Q: The target is a DJ-1/PfpI domain-containing protein from Myroides, with this sequence: MTTTNRPLNVAFIIFDQVEVLDLNGPLDVFVKANVLKPNSYNHYLVSATKEIVKTEANTTLIVPQYSFEDCPTPDIILLPGANPDIVMNYLQDEYFQNTYTSWIVNQHQQGALLFTVCTGSLLMSNTDVFDGLEITTHFMALEALKQATPKAKIVTGVRYVDQDTVLTTAGITAGIDGALYLVSKQLGEEMGQTITQLFEYKS
The starting binder is this nanobody: QVQLVESGGGLVQPGRSLRLSCAASGYIISFSSSAWYRQAPGKQRELVASINYFGALEYADSVKGRFTISRDNGKNTVYLQMNSLKPEDTAVYYCNVGLDRYWGQGTQVTVSS

A: All structures and shifts in binding described here are computed, and none is confirmed by measurement.

Q: Numbering sequentially along each chain, what does changing the binder's F to M at position 31 in CDR1 and L to G at position 99 in CDR3 do to binding?

A: The starting design cannot be placed reliably on the target, so neither residue has known contacts. The pair is predicted to weaken binding and is dropped. Placement stays uncertain, leaving the cause open.

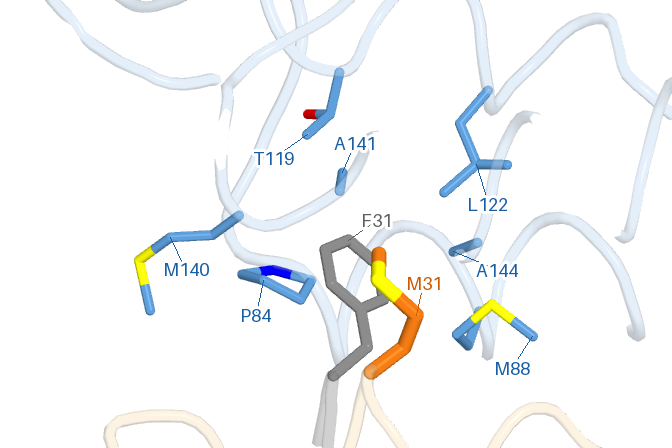
F to M at position 31 near target P84, M88 and L122, with the old side chain gray, the new one orange and target residues blue. Only one of the repeated predictions is pictured each time, with dashes for its possible hydrogen bonds; the description keeps to bonds found in a majority of the models.

Q: Does Y to T at position 27 in CDR1 outperform the starting design?

A: No, predicted performance is on par, so Y27 stays. Neither residue has contacts that can be trusted.

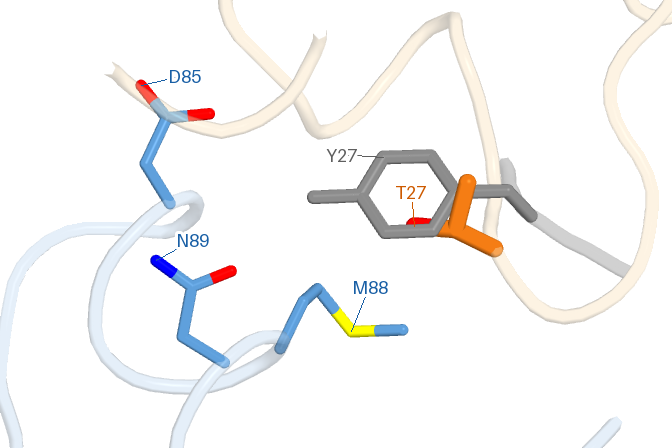
Y to T at position 27, with target D85, M88 and N89.

Q: What do S to N at position 32 in CDR1 and R to S at position 101 in CDR3 do to the strength of the complex?

A: They weaken it in the model and are dropped. The binder still has no dependable position from which to read a reason.

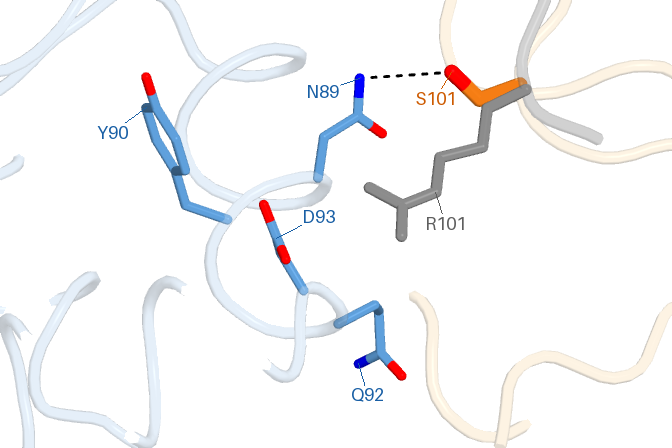
R to S at position 101, with target N89, Y90, Q92 and D93.

Q: Would you keep or drop R to S at position 101 alone?

A: Either way; predicted binding doesn't shift, and R101 stays. Contacts remain unknown, but this suggests the previous loss came from N32, alone or in combination.

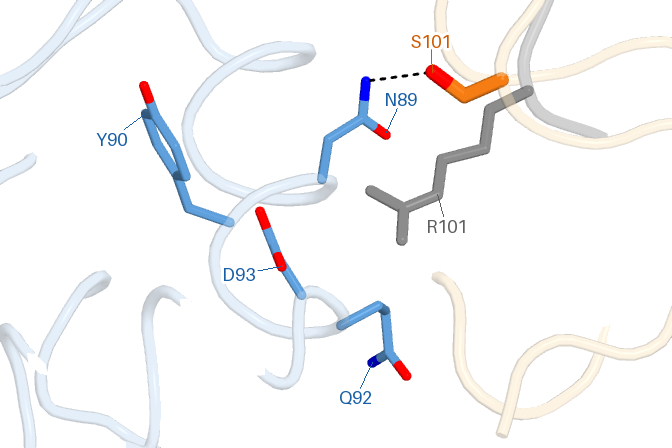
The single change R to S at position 101, beside target N89, Q92 and D93.

Q: Does binding survive F to Y at position 31 and Y to R at position 53 in CDR2 intact?

A: No, it is predicted to weaken, so the starting sequence remains the working design. With placement unsettled before and after, contacts offer no explanation.

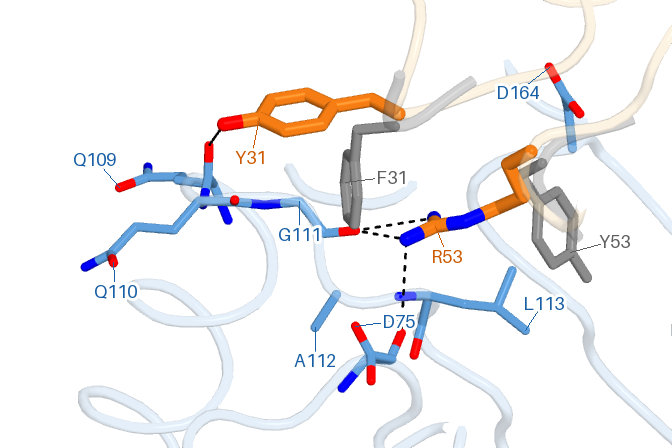
F to Y at position 31 and Y to R at position 53, with the old binder overlaid on the new pose near target D75, Q110 and L113.

Q: What do I to T at position 29 in CDR1 and F to L at position 54 in CDR2 do to binding?

A: They strengthen predicted binding, and this variant becomes the working design. The binder, previously unsettled, now takes a credible position. Its L54 rests against target M140, while T29 makes no lasting contact. Leucine may fit the nonpolar methionine better than a rigid ring does, but the two changes cannot be credited separately.

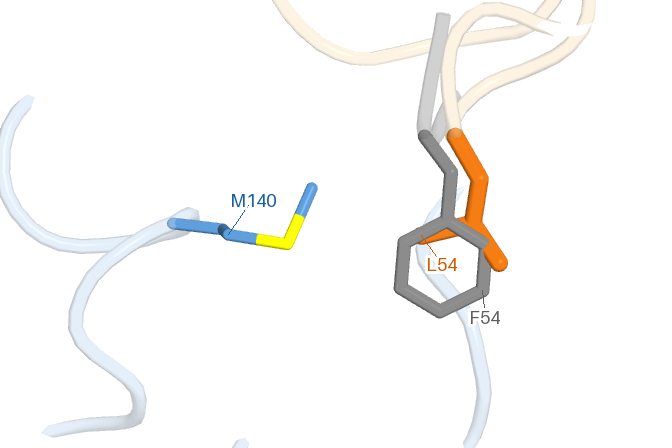
F to L at position 54, with target M140.

Q: Does a variant with S to D at position 32 and S to T at position 33 outperform the working design?

A: In this CDR1 stretch, S32 grazes target P84, D85 and M88, and S33 hydrogen-bonds to D85 through backbone and side chain. The variant is predicted to underperform badly and is dropped. It no longer docks reliably. An aspartate could repel D85, and threonine's extra methyl could disturb the hydrogen bonds.

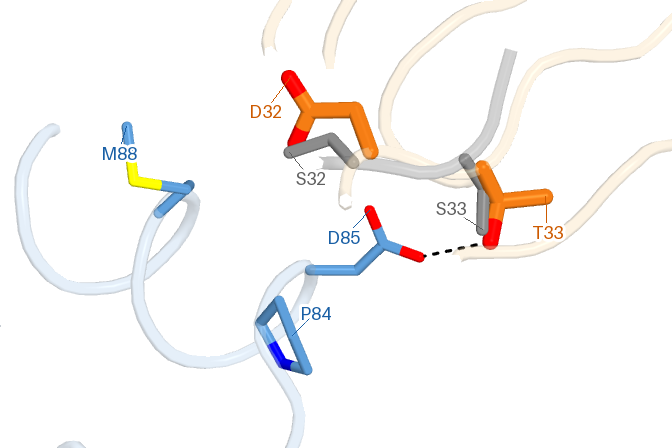
S to D at position 32 and S to T at position 33, with target P84, D85 and M88.

Q: What do F to M at position 31 and L to K at position 99 do to the strength of the complex?

A: The binder's F31 nestles against target P84, L122 and A144, and L99 leans on D85. The modelled complex weakens greatly, so both changes are dropped. Placement becomes uncertain again. Flexible methionine may fill that nonpolar patch less well than a ring, though the lysine's share is unknown.

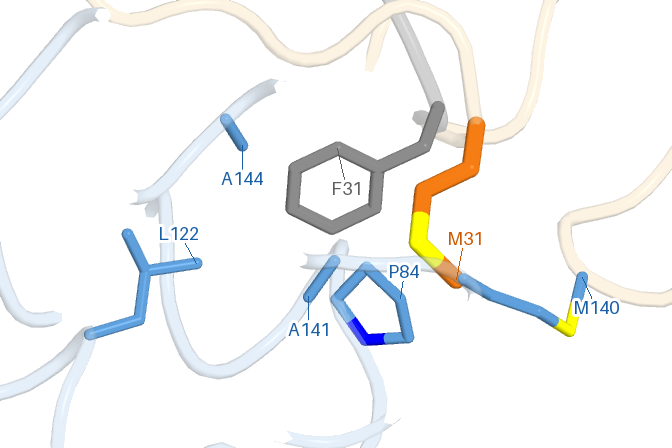
F to M at position 31, with target P84, L122, M140, A141 and A144.

Q: Would you keep or drop I to L at position 28 in CDR1 with R to V at position 101?

A: The binder's I28 lies against target M88, and R101 hydrogen-bonds to the backbone of Q92. Keep them; predicted binding improves, making this the working design. L28 now brushes target A144, V101 sits against N89, and binder Y102 gains a hydrogen bond to Q92. Compact valine may let CDR3 settle against that helix, although the leucine could matter too.

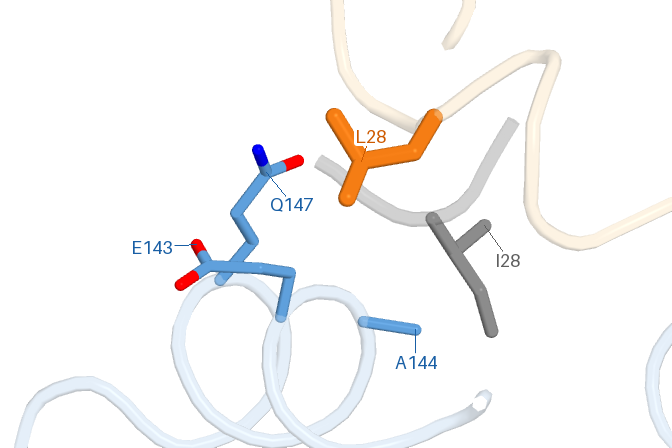
I to L at position 28, with the old binder overlaid on the new pose near target E143, A144 and Q147.

Q: Does binding survive S to G at position 32 intact?

A: That serine only skims target P84, D85 and M88. Yes, and predicted binding improves, so G32 joins the working design. Glycine keeps those light contacts, while neighboring F31 also reaches target V87 and T119; the Y102 bond to Q92 is lost. Removing the side chain probably gives the loop room or flexibility to seat F31 more fully, which fits the losses in variants with the larger N or D here.

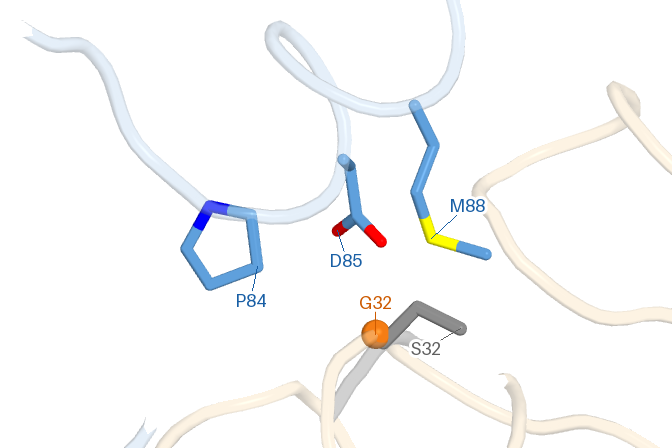
S to G at position 32, with target P84, D85 and M88.

Q: What does E to D at position 58 in CDR2 do to binding?

A: E58 has no persistent contact with the target. Nothing notable follows; predicted binding holds steady, and E58 stays. Aspartate also keeps clear and carries the same charge, which likely explains the indifference.

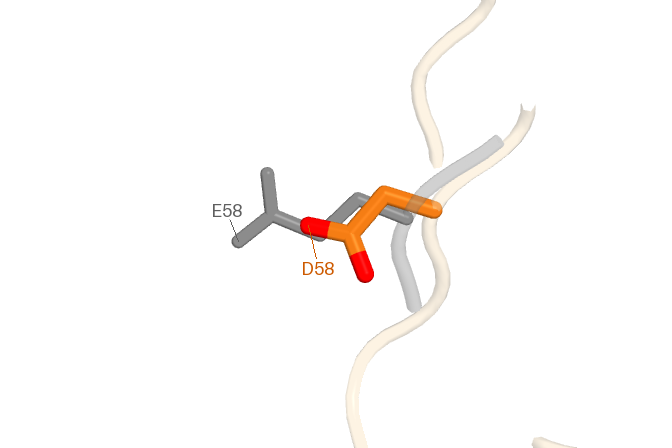
E to D at position 58, with no target residue close enough to draw.

Q: Does G to P at position 98 in CDR3 outperform the working design?

A: G98 makes glancing contact with target D85 and M88. The variant underperforms in the prediction and is dropped. Proline presses against D85, but the binder shifts: its Y27 moves onto M88, losing A144 and Q147, including a backbone hydrogen bond to the latter. Proline's ring may force a loop shape that displaces the rest of the interface.

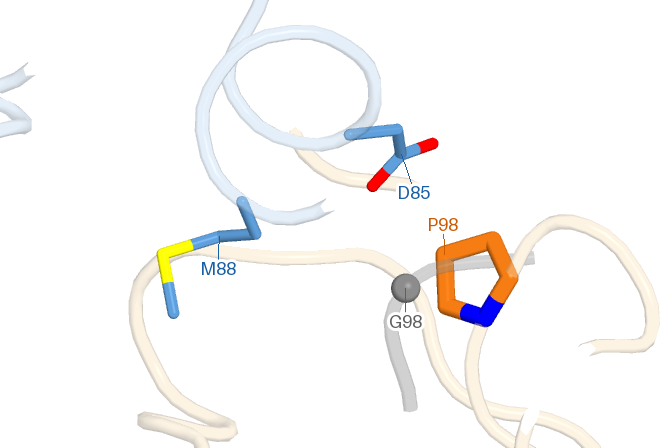
G to P at position 98, with target D85 and M88.

Q: What do Y to L at position 53 and L to I at position 54 do to the strength of the complex?

A: The binder's Y53 covers target N83 and P84, and L54 meets M140. The complex is predicted to weaken sharply, so neither change stays. No reliable docking remains. Aromatic rings stack well on proline, so losing tyrosine may be costly, but isoleucine's different branching could also spoil the fit.

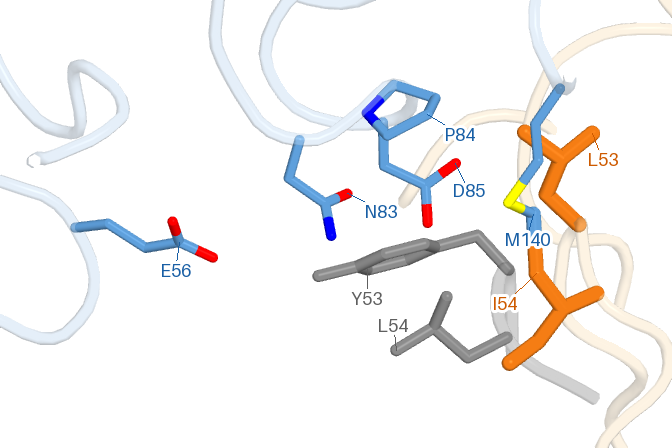
Y to L at position 53 and L to I at position 54, with target N83, P84 and M140.

Q: Would you keep or drop F to M at position 31 with S to R at position 33?

A: F31 is now surrounded by target P84, V87, M88, T119, L122, A141 and A144, and S33 still hydrogen-bonds to D85. Drop them; predicted binding suffers severely. The model cannot place this variant with confidence. Arginine complements D85 in charge but may be too long for serine's spot, and the ring at 31 is lost at the same time.

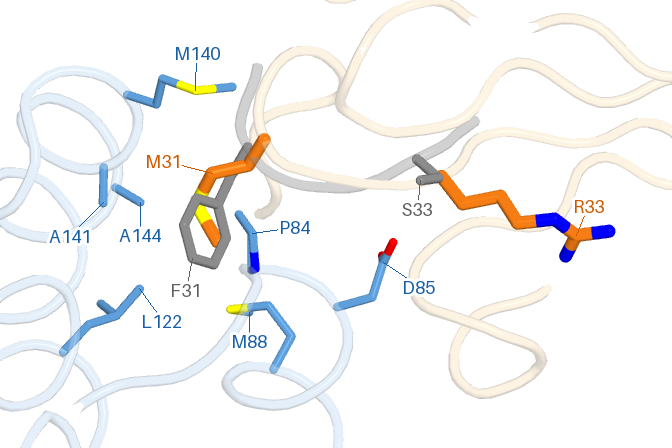
F to M at position 31 and S to R at position 33, with target P84, D85, M88 and L122.

Q: Does binding survive S to R at position 34 in CDR1 and L to K at position 99 intact?

A: S34 has no regular target contact, and L99 rests on target D85. Yes, and predicted binding improves, so both changes enter the working design. K99 stays against D85, while R34 makes no stable contact. Binder L28 gains L122, though F31 loses T119, and Y27 loses A144 and its backbone bond to Q147. Added positive charge may suit the acidic D85, but no salt bridge appears and neither change is isolated. The result also points toward M31 in the earlier loss that included K99.

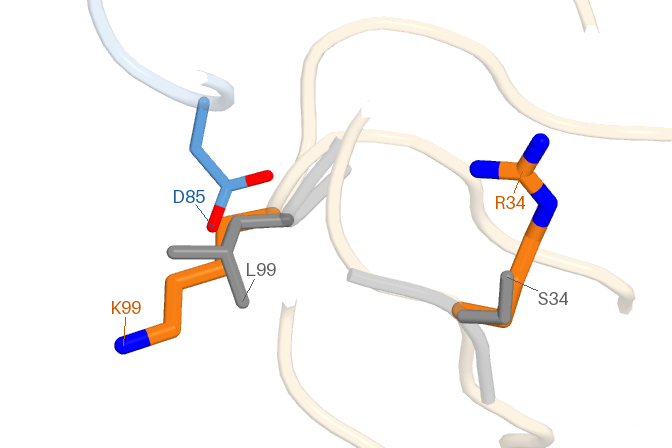
L to K at position 99 and S to R at position 34, with target D85.

Q: Which design comes out best overall?

A: That last variant, predicted to bind far better than the start, with moderate confidence in its interface. Its sequence is: QVQLVESGGGLVQPGRSLRLSCAASGYLTSFGSRAWYRQAPGKQRELVASINYLGALEYADSVKGRFTISRDNGKNTVYLQMNSLKPEDTAVYYCNVGKDVYWGQGTQVTVSS

It carries L28, T29, G32, R34, L54, K99 and V101.

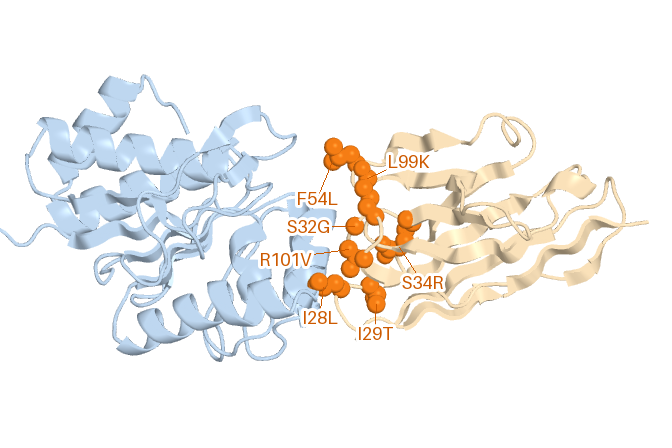
The final complex, with the target pale blue, the binder pale orange and side chains that differ from the start as orange spheres.

Q: What does this target want from a binder?

A: The predictions favor nonpolar side chains against its largely helical patch of P84, V87, M88, L122, A141 and A144. The binder's F31 sits centrally, flanked by L28, while V97, V101 and Y102 also cover target M88. At the edges, the favored design has an aromatic Y53 on target N83 and P84, L54 on M140, and Y27 touching A148 and hydrogen-bonding to N126. Target D85 is well served by a small hydrogen-bonding serine at binder position 33 and accepts lysine at 99, while glycine is preferred at 32.

The predictions argue against proline at 98. They also discourage replacing F31, S33 or Y53, or putting a larger or acidic residue at 32, though those warnings rest on paired changes.